The target is a RelE/ParE family toxin from an Actinomycetes type II toxin-antitoxin system: MSAEGGWAEQRREAALVHEQRLREKQAGETARARVLVEDFLVRARAQGVEPEPLLARDYSGGGPYRTGLRGWYVRANRSAAIGEDGEFYVLTVAGGLVARLRGSRPEPSDPPITLGKGGRDGESIDLRDALARVVPES

The starting design was a 72-residue helical minibinder: DLDKEFNKAFDAIMEGDPFANPADYLSHILVFFRYAEKLKRKAKSDPEAKEEYDALKEFIYEELREFFEENQ

A model of the two together, with the target as the first chain:
């Protein structure tokens, strides 16, 4: 009789369940964040808070890089924004001279429920609070 | 050196109002032309430098076009 085969199988099965649970949690957080962004866009337009041209930095902090995007910065350090298209952007791009001269457009990302989580800045803020700083809730 | 001069001129163009000090604006454009000559020489044997040279020419053209059209 071998109990070790059973233990290995149990560990593998537990890892799969854990991974699925994490995926479901992340999907729920993203869905909540998207509702906050949708509400933000309605408020920004109703209150006449105009979007501005968005600039990005490279991974070394160099730049600026024109993105061709317009939107609202949601961090004081200008590292993230909501585009006027309703997408969330991390304003970091691959650098280089051609990118500086022609611009570089970041891909949209899923909005997080908390901005700056896990960053070395030690600065994190709930997405709701970040959006409220740009356009107050009524 | 010319790399540092270019970076400084580029930052100034990105932040400045060309009509507030046209002479300074044009002096930055001159730095761009000097840098373009450096890239042109490298482009003879370096495809990456060729792309950089072409991108810089496009940038200079667009800056000058906007400057003259805004001044009408």
């Amino acid at each position: 009789m071998s109990a070790e085969g059973g233990w290995a199988e149990q560990r593998r099965e537990a890892a799969l369940v854990h991974e699925q649970r994490l995926r479901e949690k992340q999907a729920g957080e993203t869905a909540r964040a998207r509702v906050l962004v949708e509400d933000f866009l309605v408020r920004a337009r109703a209150q006449g808070v105009e979007p501005e041209p968005l600039l990005a930095r490279d991974y070394s902090g160099g730049g600026p890089y024109r993105t061709g995007l317009r939107g609202w910065y949601v961090r004081a350090n200008r590292s993230a924004a909501i585009g006027e298209d309703g997408e969330f952007y991390v304003l970091t791009v691959a650098g280089g001279l051609v990118a500086r001269l022609r611009g570089s457009r970041p891909e949209p990302s899923d909005p997080p429920i908390t901005l700056g989580k896990g960053g070395r800045d030690g600065e994190s803020i709930d997405l709701r609070d970040a959006l409220a700083r740009v356009v107050p809730e009524s | 050196d010319l790399d540092k001069e270019f970076n400084k001129a580029f930052d100034a163009i990105m932040e400045g109002d060309p009509f507030a000090n046209p002479a300074d604006y044009l002096s930055h454009i001159l730095v761009f032309f000097r840098y373009a000559e450096k890239l042109k020489r490298k482009a003879k044997s370096d495809p990456e430098a060729k792309e950089e040279y072409d991108a810089l020419k496009e940038f200079i053209y667009e800056e000058l076009r906007e400057f003259f059209e805004e001044n009408q």

The site spans a target helix bearing L97, V98, R100, L101 and R102, and the loop residues L55, R57, G63, P64, Y65 and R66. It thus mixes hydrophobic side chains with positively charged arginines. At the start, binder helix 1 placed F6 against target L97, F10 against R100 and L101, and M14 against R66, while N7 and D11 made polar contacts with R100. Binder helix 3 covered the target's hydrophobic residues with E51, E52, A55, L56 and F59, and paired E51 and E58 with R102.

All structures and changes in binding described here were computed, not measured. Each step modified the best design so far, called the parent sequence.

## Step 1: A55R

A55R caused a large decrease in predicted affinity. The binder's alanine had nestled against target V98, L101 and R102, whereas the arginine variant could not be placed reliably on the target. A long, positive side chain probably fitted badly in this close space beside another arginine. The starting design remained the parent.

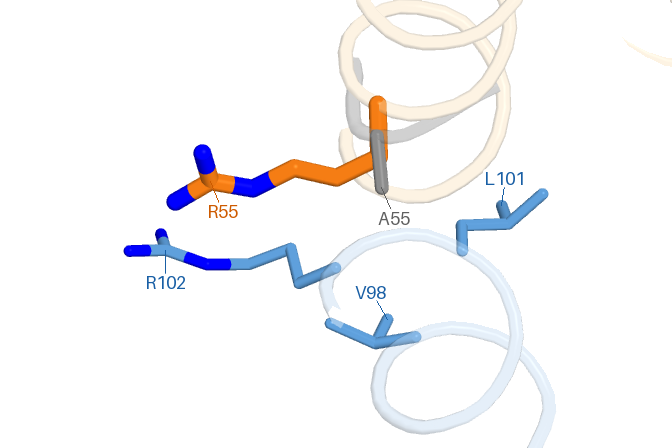
A55R near target V98, L101 and R102, with the old side chain gray, the new one orange and target residues blue. In every panel, a dashed line is a polar contact in that particular model; a bond that most other predictions lack is treated as absent in the text.

## Step 2: F6D/E52A

F6D/E52A underperformed in silico and was dropped. Binder A52 still touched target L97, but D6 lost the contact that the phenylalanine had made there. Binder Y35 reached L97 and E15 paired with target R57, while N7, M14 and A55 lost their contacts with R100, R66 and V98, respectively. Replacing an aromatic ring with a charge beside a leucine may have been costly, though neither substitution was tested alone.

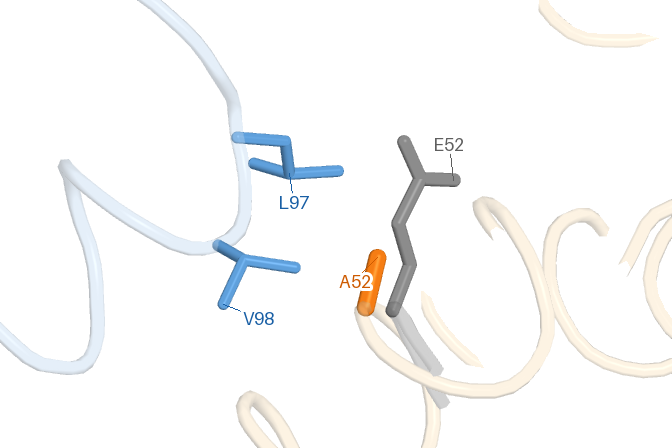
E52A beside target L97 and V98.

## Step 3: L39F/E52D/A55P

L39F/E52D/A55P was a much poorer predicted binder, with no dependable bound arrangement, and was discarded. Binder L39 had only grazed target L97, while E52 and A55 had rested directly on the target helix. Proline lacks the backbone NH needed for helical hydrogen bonding, so A55P may have distorted helix 3, but the other substitutions could also have contributed.

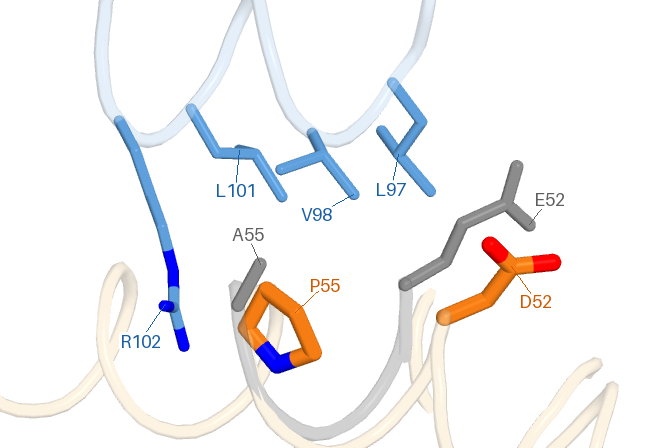
A55P and E52D near target L97, V98, L101 and R102.

## Step 4: D11N/M14V

With D11N/M14V, the modelled interface improved. Binder N11 exchanged the aspartate's salt bridge to target R100 for a hydrogen bond. V14 kept the methionine's contact with R66 and also touched target L55 and P64. Elsewhere, binder E15 met P64 and paired with R57, and E63 paired with R66. Closer engagement of the target loop plausibly explained the gain, which belonged to the pair of substitutions. This variant became the parent sequence.

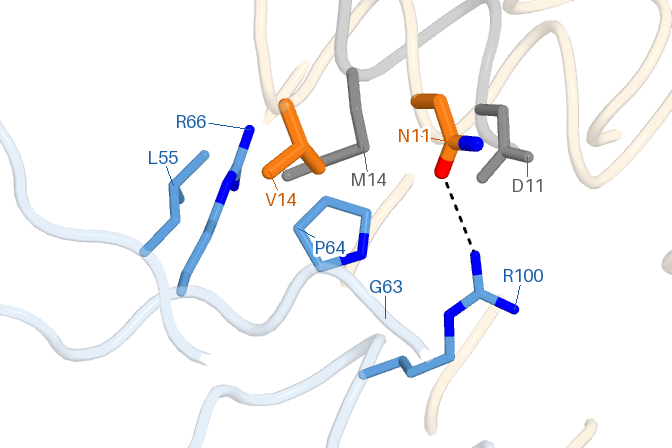
M14V and D11N among target L55, G63, P64, R66 and R100.

## Step 5: E15V/A55W/E58D

The variant E15V/A55W/E58D was expected to be a far weaker binder. Its position on the target was uncertain, and it was not kept. Valine could not reproduce binder E15's salt bridge to target R57, and aspartate shortened the side chain that had reached R102. Tryptophan also put a large ring system where alanine had sat, a likely source of crowding.

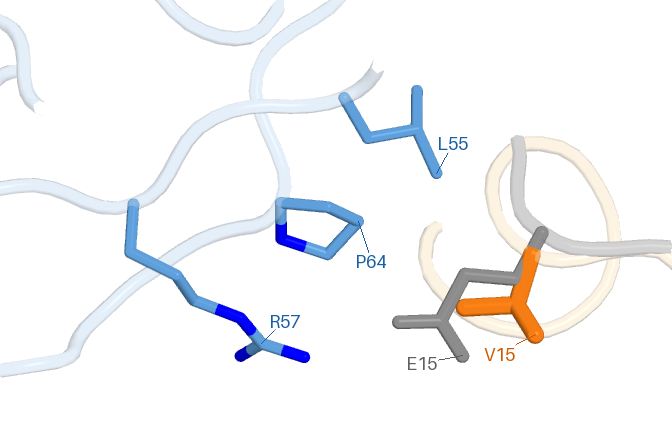
E15V near target L55, R57 and P64, with the variant laid onto the earlier design's pose.

## Step 6: N11H/I13Y/E15R

Predicted affinity fell sharply with N11H/I13Y/E15R, leaving the parent in place. Binder N11 had hydrogen-bonded to target R100, I13 had brushed R66, and E15 had paired with R57. Larger side chains and a reversed charge may together have disturbed the fit of helix 1, but no convincing complex emerged to show how.

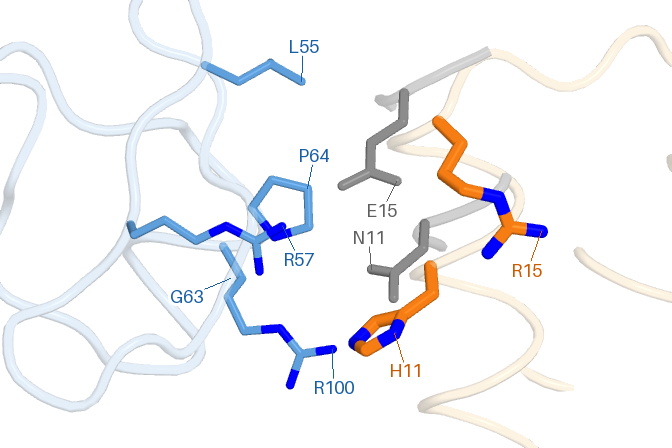
N11H and E15R near target L55, R57, G63, P64 and R100.

## Step 7: E51R

E51R left predicted affinity essentially unchanged and was not adopted. The binder's glutamate had leaned on target V98 and formed a salt bridge with R102, while arginine only skimmed V98. Since even charge reversal was tolerated, this salt bridge appeared to contribute little.

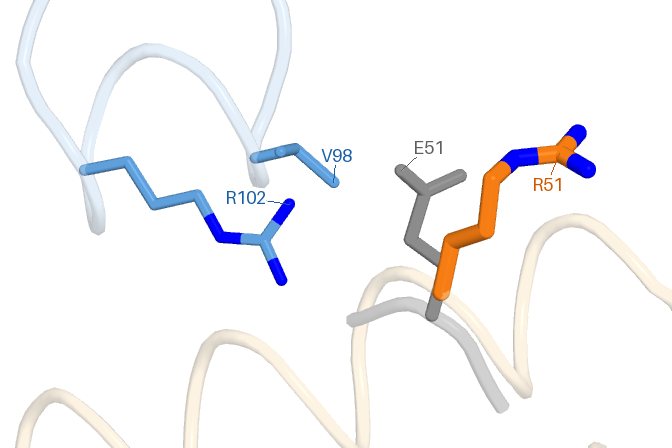
E51R beside target V98 and R102.

## Step 8: V14T/A55M

The modelled interface deteriorated greatly with V14T/A55M, and the parent stood. Threonine resembles valine in shape but brought a hydroxyl to a position facing target L55, P64 and R66. Methionine added bulk against V98, L101 and R102. Either could have hurt, and the variant's binding mode was too uncertain to tell.

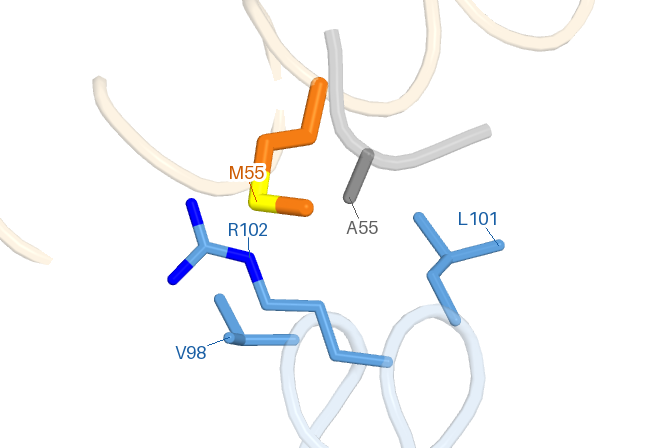
A55M facing target V98, L101 and R102.

## Step 9: F10L

F10L outperformed the parent in silico and replaced it. Like the phenylalanine, binder L10 lay against target R100 and L101, so the contacts alone did not explain the gain. A smaller, nonaromatic side chain may have fitted better between the target's leucine and the hydrocarbon stem of its arginine.

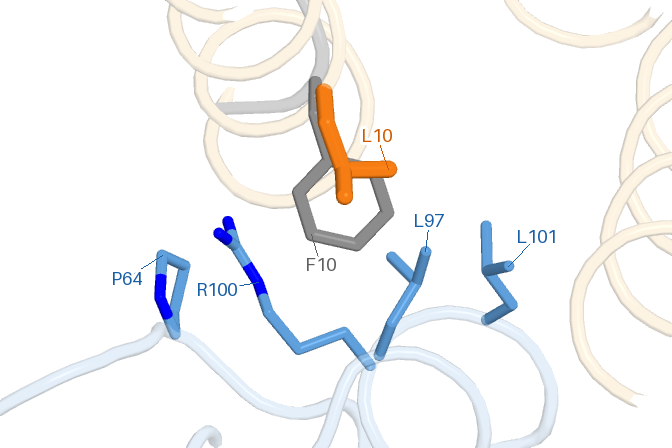
F10L among target P64, L97, R100 and L101.

## Step 10: E52Q

E52Q performed about as well as the parent in silico and was set aside. Both side chains rested on target L97. Glutamine keeps glutamate's length while removing its charge, suggesting that the charge mattered little to this contact.

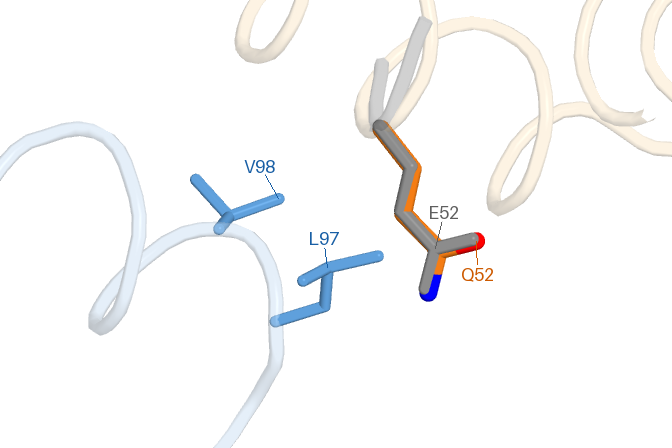
E52Q next to target L97 and V98.

## Step 11: A55M

On its own, A55M made a poorer predicted binder and was rejected. Methionine touched the same target residues as alanine, V98, L101 and R102, but binder E51 and E58 both lost their salt bridges to R102. Extra bulk seemed to disturb the surrounding fit even when it was hydrophobic.

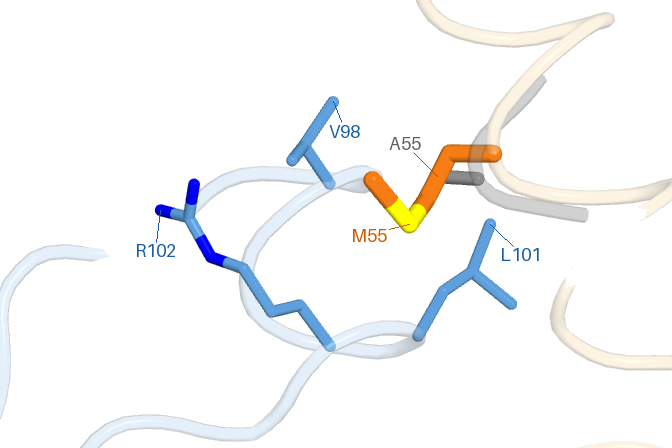
A55M against target V98, L101 and R102.

## Step 12: D3E/E52Q

D3E/E52Q made no appreciable difference to predicted affinity, so the parent stayed. Binder position 3 had no lasting contact with the target as either acid, and Q52 again preserved the contact with L97. Both substitutions were conservative.

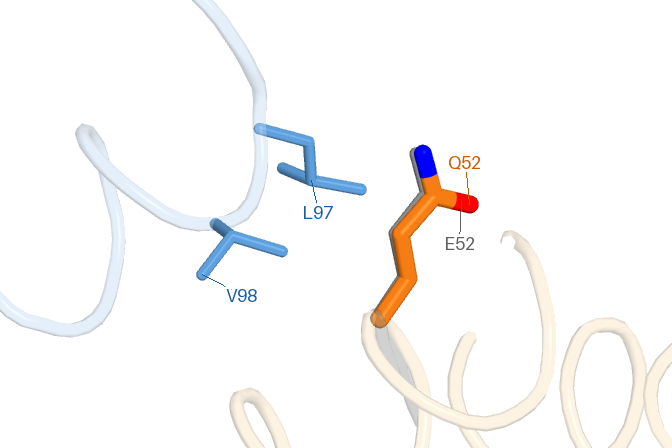
E52Q near target L97 and V98.

## Step 13: E15K/E58L/E63D

The modelled interface held level with E15K/E58L/E63D, which was not carried forward. Binder K15 still touched target P64 but lost the salt bridge to R57. L58 gave up R102, D63 only grazed R66, and A55 lost contact with V98. These salt bridges apparently added little overall, perhaps because exposed charges interact nearly as well with water as with each other.

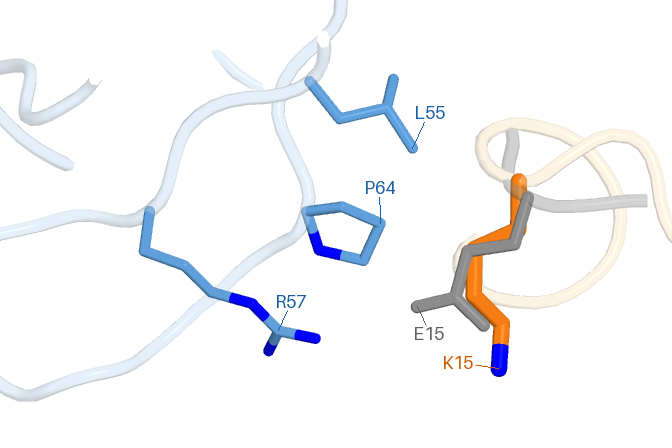
E15K near target L55, R57 and P64.

## Step 14: E51Q

E51Q was expected to bind about as well as the parent, which was retained. The binder's glutamine lost the salt bridge to target R102 and made only glancing contact with it and V98. Negative, positive and neutral side chains had now all given similar predictions at this position.

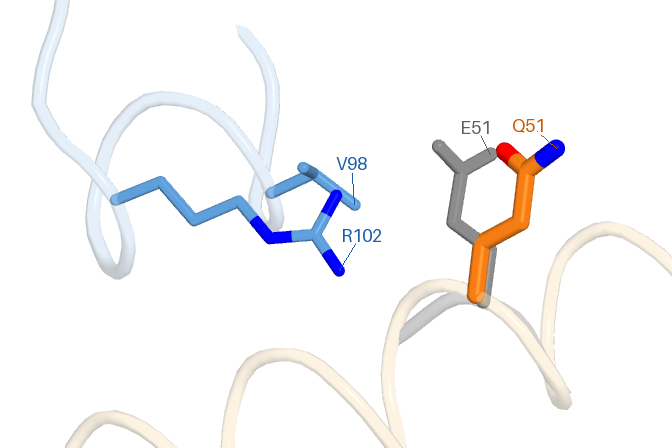
E51Q beside target V98 and R102.

## Step 15: A55R

Introduced into the current parent, A55R underperformed by a wide margin in silico and was discarded. This time the contacts could be examined. Binder R55 touched target V98, L101 and R102, but brought its positive charge close to R102, whose salt bridges with E51 and E58 disappeared. Repulsion on top of crowding could explain why arginine fared worse than methionine.

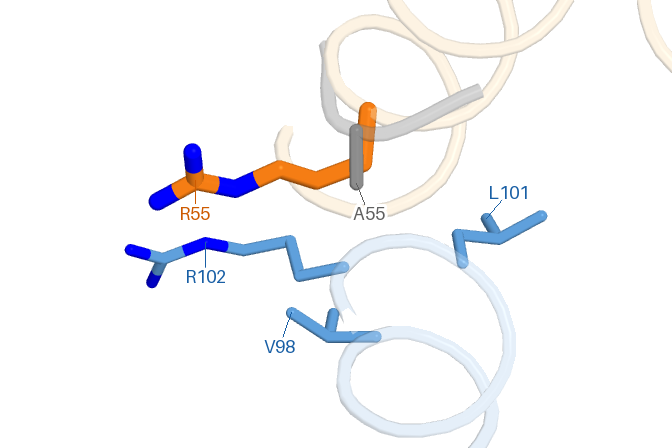
A55R against target V98, L101 and R102.

## Step 16: L10M/A55Q/F59M

L10M/A55Q/F59M greatly decreased predicted affinity and yielded no trustworthy complex, so it went no further. All the replaced binder residues had touched target L101. Flexible methionines may have covered that leucine less well, and glutamine again enlarged position 55, but their effects could not be separated.

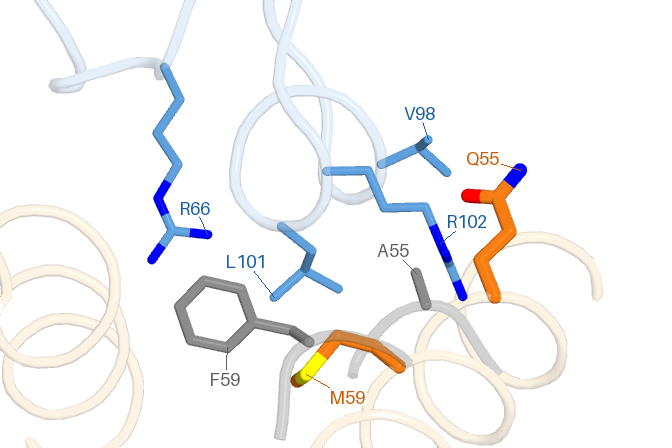
A55Q and F59M near target R66, V98, L101 and R102.

## Step 17: V14I/Y25F/E52Q

V14I/Y25F/E52Q was a better predicted binder and became the parent sequence. Binder I14 kept valine's contact with target P64 and reached R100 in place of L55 and R66. Position 25, in helix 2, stayed clear of the target, and Q52 still lay on L97. Because E52Q alone had been neutral, isoleucine's extra carbon was a plausible source of the gain, although an indirect effect of Y25F could not be excluded.

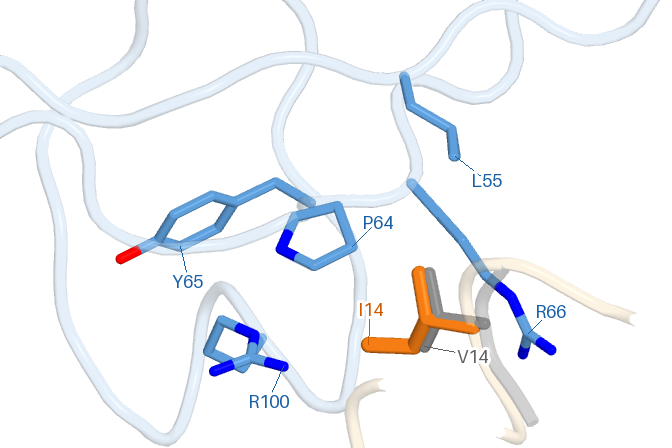
V14I among target L55, P64, Y65, R66 and R100.

## Step 18: N11Y/D54Y

With N11Y/D54Y, the modelled interface deteriorated, and the parent was kept. Binder Y11 touched target P64, as asparagine had, but lost the hydrogen bond to R100. Binder I14 also lost contact with R100, and I13 lost a backbone hydrogen bond to R66. Position 54 only brushed R102 before and after, so the bulky ring at position 11 was the likelier cause, though it was not tested alone.

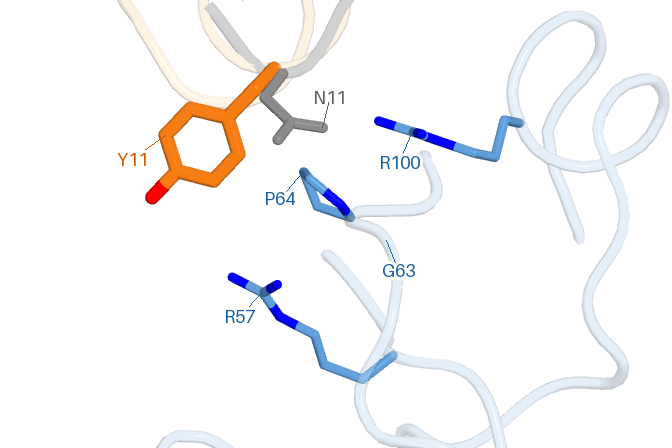
N11Y near target R57, G63, P64 and R100.

## The resulting design

The best design came from step 17 and differed from the start by F10L/D11N/M14I/Y25F/E52Q. It had a confidently modelled interface and was expected to be a much stronger binder than the starting design.

Its sequence was: DLDKEFNKALNAIIEGDPFANPADFLSHILVFFRYAEKLKRKAKSDPEAKEQYDALKEFIYEELREFFEENQ

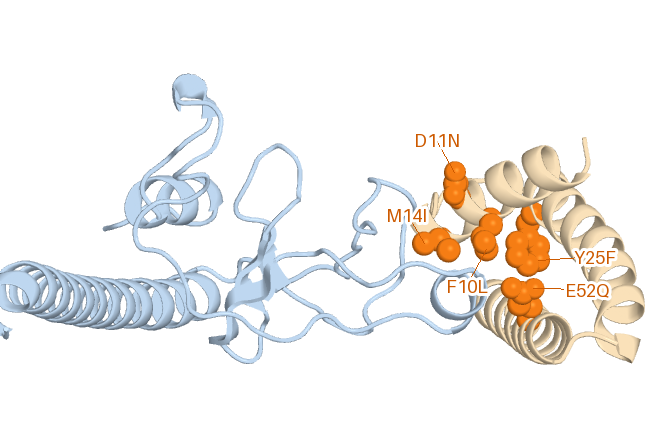
The whole final complex, with the target pale blue, the binder pale orange and side chains that differ from the start as orange spheres.

The predictions favored a close hydrophobic fit against the target helix. Binder position 10 did better with leucine than phenylalanine against target R100 and L101. F6 covered L97, and L56 and F59 covered L101, though their individual contributions were not isolated. The clearest preference was for alanine at binder position 55, facing V98, L101 and R102. Every variant that replaced it underperformed, and methionine and arginine each did so alone.

Toward the target loop, the favored designs carried a branched hydrophobic residue, valine or isoleucine, at binder position 14 beside P64. Next to it, the compact, polar N11 hydrogen-bonded to R100, and the backbone of I13 bonded to R66.

Although the site was rich in arginine, the predictions depended little on the salt bridges from binder positions 15, 51, 58 and 63, and position 52 accepted glutamate or glutamine. They favored well-sized side chains at positions 10, 14 and 55, and argued against bulk or positive charge at 55. Less certainly, they also disfavored rings at 11 and an acid at 6.